User: The target is a mannose-6-phosphate isomerase type II C-terminal domain-containing protein.

Target sequence: MTPFKRNIETFTVERPWGRFEQFTQNEVTTVKLHFIEPNKSLSLQYHNHRDELWHIVSGYPILTIGENKINAKPGDEFMIAKLEKHRIEAKDDVVQLLEISYDNNFDEEDIIRIEDKYGRA

Starting minibinder: LRRLKLSPRDEARLEALRRRNPDLKIKIFPLQSPDDPNAPVMYFVLVVIPDPRLNVVLVAGPFYSVDEAFEAARELVREAKRELARR

Backbone model:
Amino acid sequence: MTPFKRNIETFTVERPWGRFEQFTQNEVTTVKLHFIEPNKSLSLQYHNHRDELWHIVSGYPILTIGENKINAKPGDEFMIAKLEKHRIEAKDDVVQLLEISYDNNFDEEDIIRIEDKYGRA
Amino acid sequence: LRRLKLSPRDEARLEALRRRNPDLKIKIFPLQSPDDPNAPVMYFVLVVIPDPRLNVVLVAGPFYSVDEAFEAARELVREAKRELARR
């Protein structure tokens, strides 16, 4: 029964803020581990069709969820609903963020960027 | 997505696994579809080597029984320990 079966091979995507590794897609969940470089941030964004669970694996980032800014630490968890704006910003440490997304038809293009330091909005 | 809690018995199982592996972070996330109150619980497993020099994070899921999740957790613990031994 071991090793664990997955519906995809794990892959890595590079972004201006760092990278993510993706472990699953479209088994009603999509699982990613984000690596965010020091002093980098994801865009302020929301999604039309997916909910997300965020678990802080390492680092001490600043989160924006809705209108709230939050100083987070390893072990903290956050639920992010469809249409809820969110952002994670690394401070002096690399941030590792586990994202578990729920969507019956996950689409990487389902993203609305409100603010993007890297010109992708 | 709804974040559920492990039963008290399964929390005790998890704590025992953590106690046997104090060098690792071990977490199990029970999650349920928000769209169907009868949907099966999905379990995800996270095992981390928290040594900043190694930066190893292992993830598995979804599993549809807590026993499968614990089996996977033990496997990821073995993998993490193999990674420690290589370094």

All structures and outcomes here are computed predictions, so real binding may differ.

Which direction does affinity move with the first step, R3G?

Expert: Nowhere; predicted affinity stays about level. The binder's loop residue R3 forms a salt bridge with target E77, whereas glycine only grazes target M79. That charge pair appears dispensable. The starting design remains the template, the best design so far, on which each edit is made.

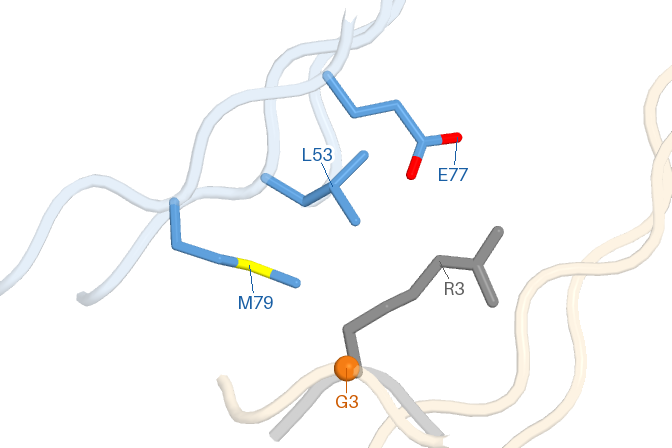
R3G near target L53, E77 and M79, with the old side chain gray, the new one orange and target residues blue. Dashes in these pictures mark polar contacts in a single prediction; the text follows the consensus of the predictions, so the two can differ.

User: If the S33Q variant were built, would it beat the template?

Expert: Probably not; they are predicted to be even. Serine and glutamine at this loop position both hydrogen-bond to target Y102 and rest against it, so the extra length seems to add little.

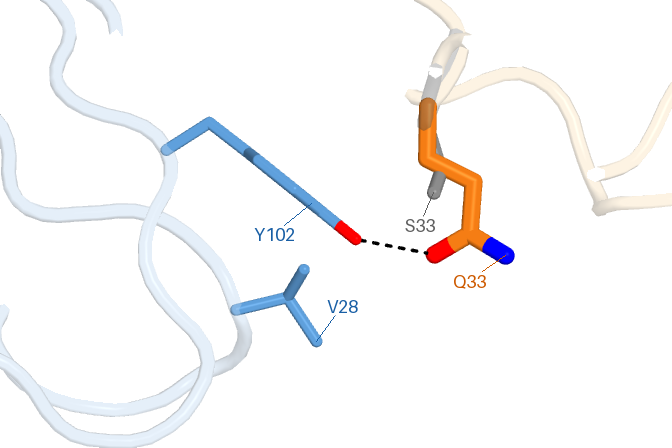
S33Q with target V28 and Y102.

User: Does K27Y leave affinity intact?

Expert: Yes, predicted affinity holds. On the binder's first strand, tyrosine keeps lysine's contact with target H55 but gives up its salt bridge to target E77. Binder R3 still pairs with that glutamate, which may cushion the loss.

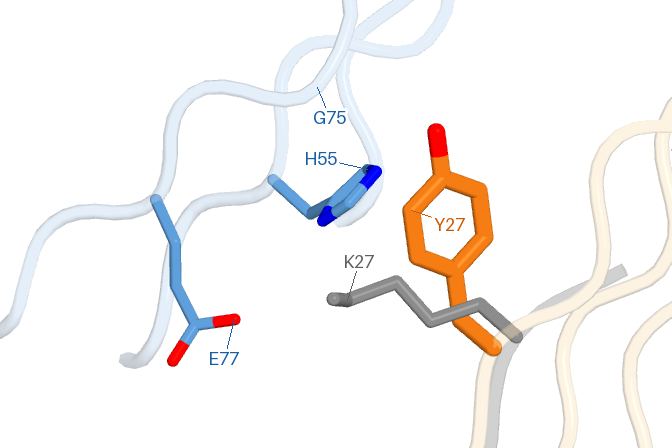
K27Y with target H55, G75 and E77.

User: Which way does affinity go with V57F?

Expert: Downward, in the prediction. Binder V57, on the third strand, nestles against the target's L33 and V57. With phenylalanine, the binder cannot be placed reliably. The ring may be too bulky, though there are no dependable contacts to confirm that.

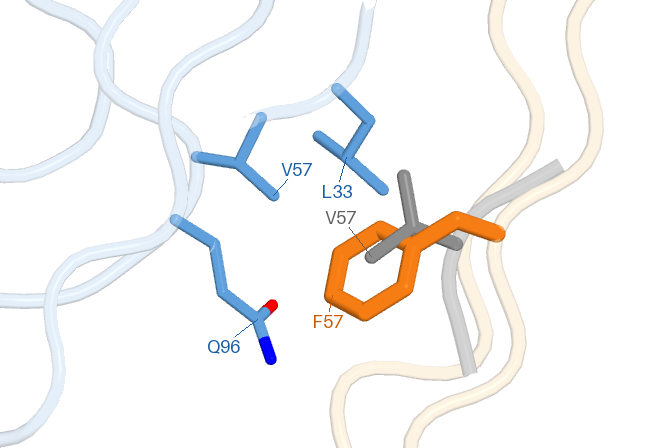
Binder V57F with target L33, V57 and Q96.

User: Would an A80G variant outbind the template?

Expert: Most likely, yes; predicted binding improves. Neither residue at this position in the second helix touches the target steadily. Elsewhere, binder L54 gains contact with target F35 and Q96, and binder N55 gains a backbone hydrogen bond to Q96, while the two chains' V57 residues separate. The binder may settle differently, but the cause is unclear. A80G enters the template.

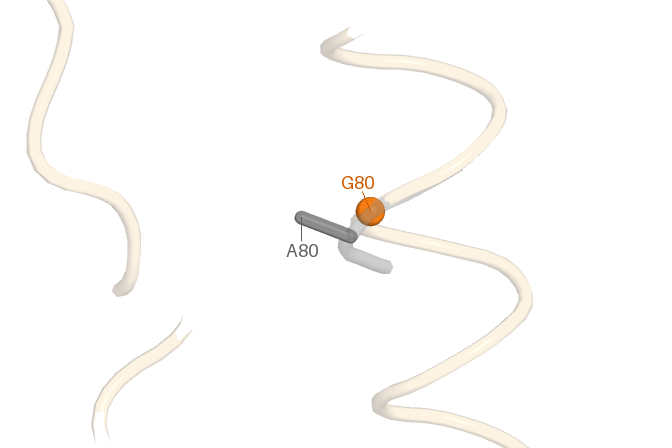
A80G, with no target residue close enough to draw.

User: Is affinity preserved with V41P and A72Q together?

Expert: Yes, it is expected to stay about the same. Binder loop position 41 has no steady target contact either way. In the second helix, alanine brushes target P3 and F4, and glutamine brushes only P3, so little appears to be at stake.

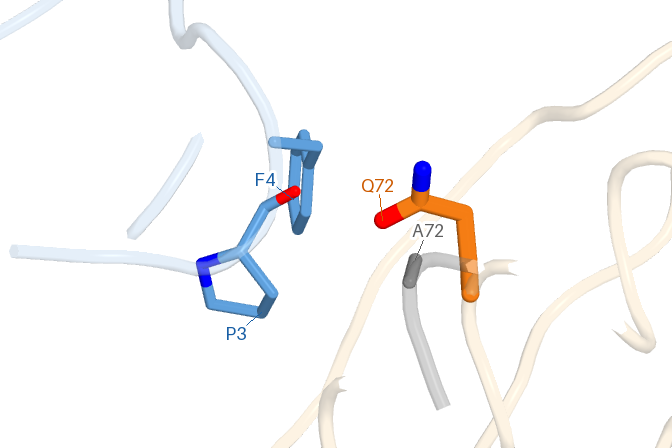
A72Q with target P3 and F4.

User: Where does affinity move with R3H plus L46R?

Expert: Sharply downward, by prediction. In the template, R3 pairs with target E77, and second-strand L46 lies against target L98. The variant has no trustworthy bound arrangement. Burying a charge beside a leucine is a plausible cause, especially as R3G is tolerated, but this step does not separate the edits.

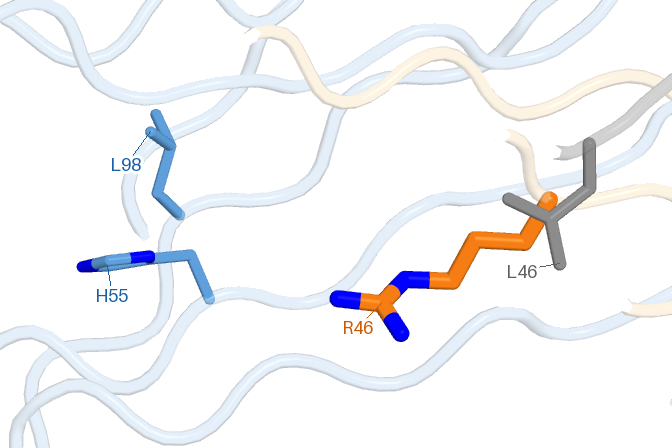
L46R with target H55 and L98.

User: Assuming L1M were built, would it bind better than the template?

Expert: Probably not; the prediction is a tie. The binder's first residue keeps its backbone hydrogen bond to target D51 and its contacts with target M79 and Y102. Methionine also reaches target E52, L53 and I100, but touching more surface brings no evident benefit.

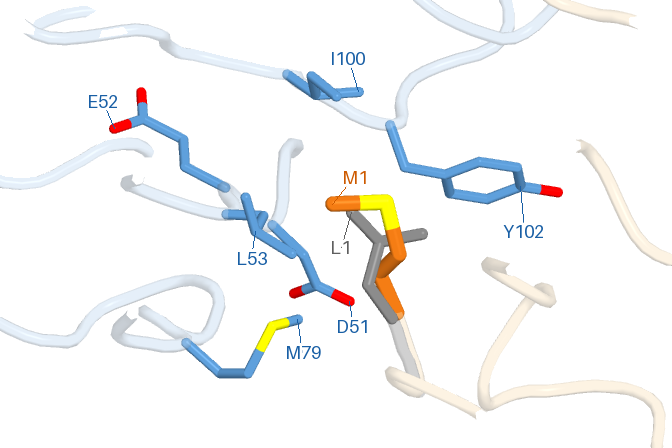
L1M with target D51, E52, L53, M79, I100 and Y102.

User: Does V59T leave affinity intact?

Expert: Yes, as modelled. This third-strand position keeps its backbone hydrogen bond to target R6, while its packing shifts from target L98 to F23. Threonine has much the same branched shape as valine, which may explain the tolerance.

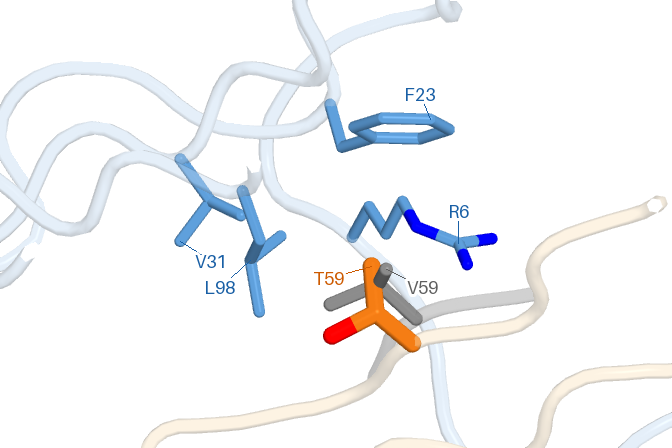
V59T with target R6, F23, V31 and L98.

User: Which direction does E75R take affinity?

Expert: Neither; computed affinity stays put. Glutamate on the binder's second helix leans on target P3, and arginine meets target M1 instead. Charge seems to matter little at this spot beside the target's N-terminus.

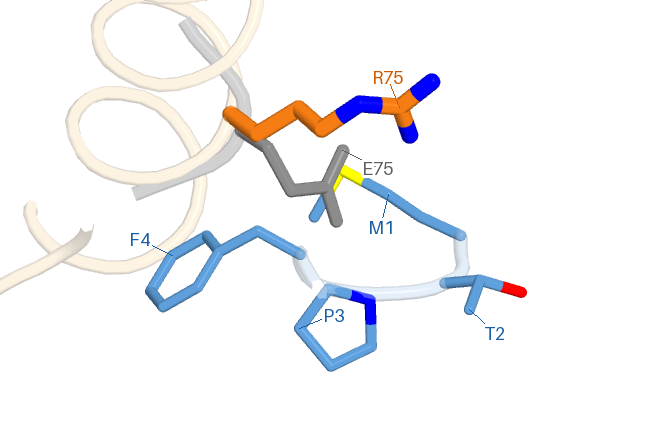
E75R with target M1, T2, P3 and F4.

User: Would K27R beat the template?

Expert: Probably not; they are expected to bind alike. Arginine reproduces both lysine's packing against target H55 and its salt bridge to target E77, as suits another long, positive side chain. The template still carries only A80G.

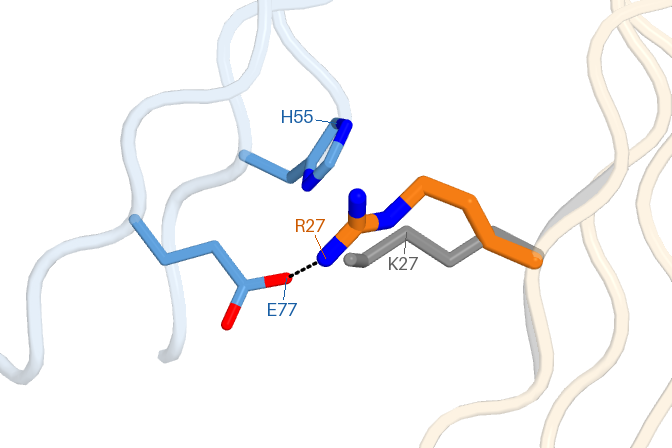
K27R with target H55 and E77.

User: Is affinity unchanged by L31R with E75K?

Expert: No, predicted affinity drops. First-strand L31 touches target L53 and I100; arginine keeps L53 and pairs with target E77, but leaves I100. Binder L1 also loses its backbone hydrogen bond to target D51. Binder position 75 contacts target P3 either way. The new salt bridge may be poor compensation for hydrophobic packing, though neither edit is tested alone.

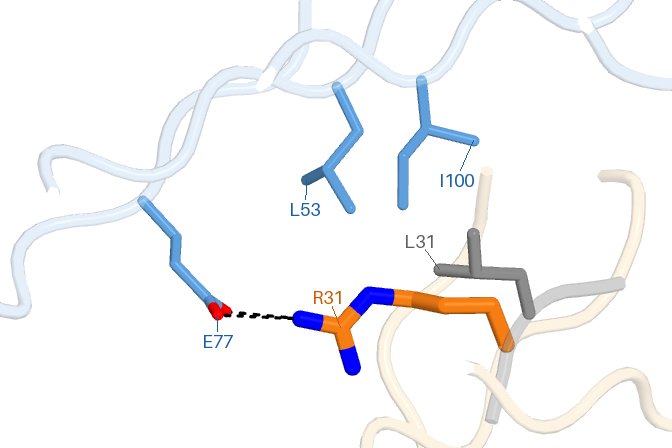
L31R with target L53, E77 and I100.

User: How does affinity move with K25Y and L76F?

Expert: Upward, in the prediction. First-strand K25 only skims target H55, I56, V57 and G75 in the template, whereas tyrosine hydrogen-bonds to H55. On the second helix, phenylalanine keeps leucine's contact with target F4, now pairing two aromatic side chains. Binder V59 also picks up target F23 and V31. Either edit could be responsible, and both join the template.

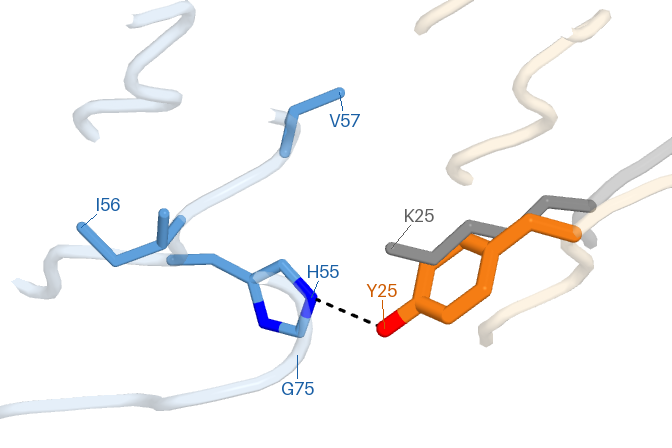
K25Y with target H55, I56, V57 and G75.

User: If F44H were built, would it outdo the template?

Expert: Most likely, yes; modelled binding is stronger. Second-strand F44 sits against target T29, V31 and I100. Histidine lets go of V31, keeps the other two and adds a hydrogen bond to T29. A ring with polar nitrogens seems well matched to a threonine hydroxyl beside a hydrophobic patch. Binder V59 also recovers its backbone hydrogen bond to target R6. F44H is carried forward.

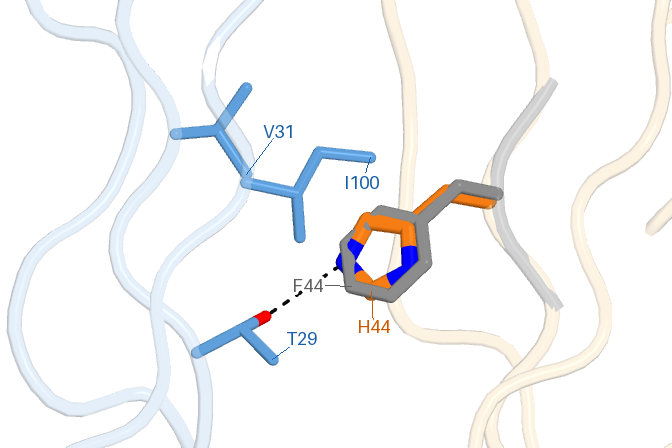
F44H with target T29, V31 and I100.

User: Does V57M leave affinity as it is?

Expert: No, it is predicted to fall. The binder's valine touches target L33, while methionine also reaches target F35, V57 and Q96. Elsewhere, binder D35 loses a hydrogen bond to target Y102. Taken with V57F, this suggests that larger side chains here disturb the fit, even when they add contacts.

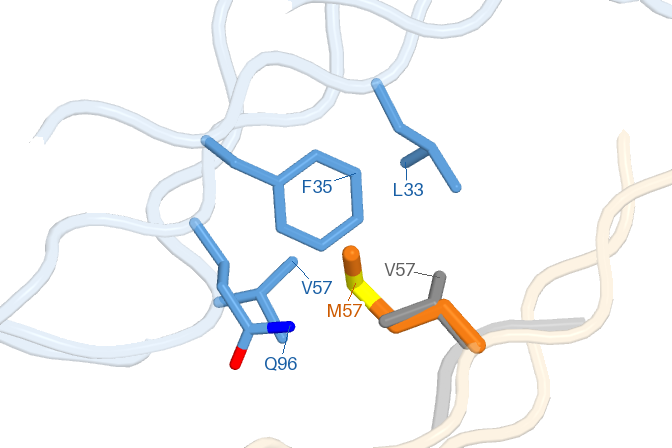
Binder V57M with target L33, F35, V57 and Q96.

User: Which way does N55L move affinity?

Expert: Steeply downward, as computed. The binder's loop residue N55 makes a backbone hydrogen bond to target Q96, and with leucine no convincing complex emerges. Leucine has the same backbone atoms, so asparagine's polar side chain may be helping to shape the loop.

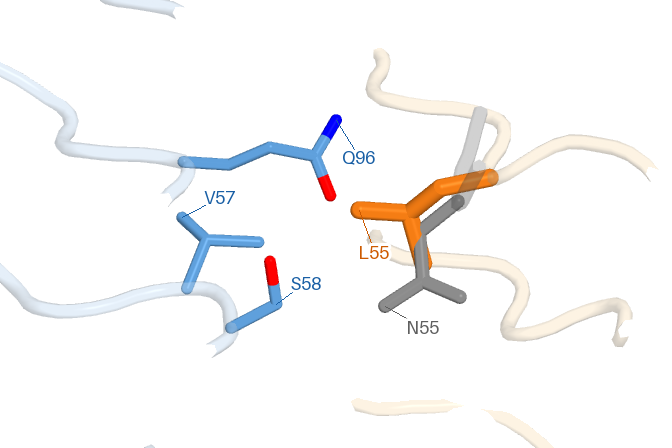
N55L laid onto the template's pose, with target V57, S58 and Q96.

User: Would an A60N variant beat the template?

Expert: Probably not; it is predicted to fall far short. Third-strand A60 rests on target F4. Asparagine keeps that contact, touches target R6 and hydrogen-bonds to the backbone of target K5. However, binder L46 parts from target L98, and binder L54 from target F35 and Q96. The larger side chain may lever those areas apart.

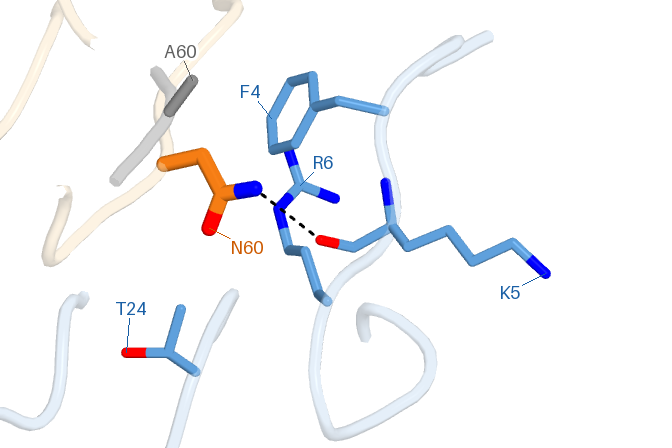
A60N with target F4, K5, R6 and T24.

User: Does F29M leave affinity intact?

Expert: No, expected affinity drops. First-strand F29 spans target L53, H55, E77 and L98, and methionine retains only L98. A flexible chain apparently cannot cover this patch as the broad ring does.

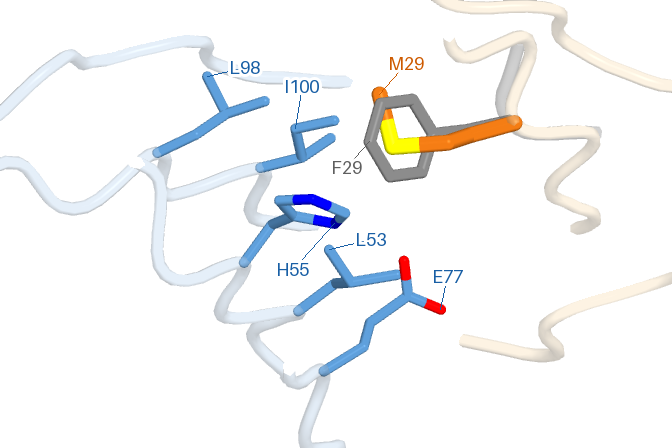
F29M with target L53, H55, E77, L98 and I100.

User: Which design is best overall?

Expert: The template carrying K25Y, F44H, L76F and A80G. It is predicted to bind far better than the start, with a confidently modelled interface.

Final sequence: LRRLKLSPRDEARLEALRRRNPDLYIKIFPLQSPDDPNAPVMYHVLVVIPDPRLNVVLVAGPFYSVDEAFEAAREFVREGKRELARR

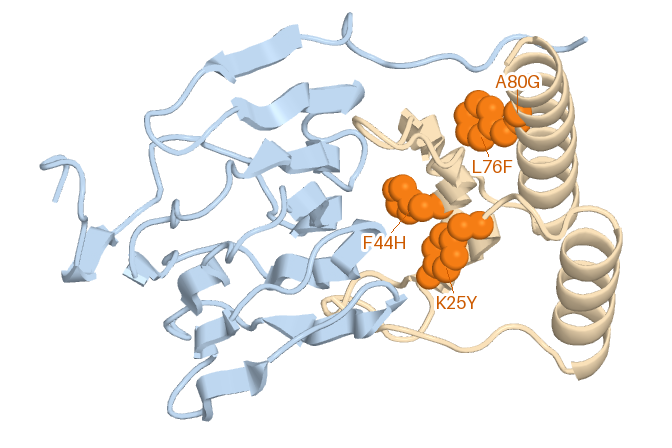
The final complex, with the target pale blue, the binder pale orange and side chains that differ from the start as orange spheres.

User: What does this target want from a binder?

Expert: The predictions favor hydrophobic cover over the target's strands around L53, L98 and I100, supplied by an aromatic ring at binder position 29 and leucines at 31 and 46. They favor histidine at 44 to hydrogen-bond with target T29, asparagine at 55 near target Q96, compact valine at 57 against target L33, and small alanine at 60 against target F4. Binder Y25 and F76, facing target H55 and F4, are favored as a pair, and G80 seems to help indirectly.

Binder positions 1, 3, 27, 33 and 59 tolerate the single edits tried, as does 75. The predictions argue against extra bulk at 57 or 60, leucine at 55, losing the ring at 29 and, less certainly, arginine at 31 or 46. They favor adding polar contacts only where the surrounding packing largely survives.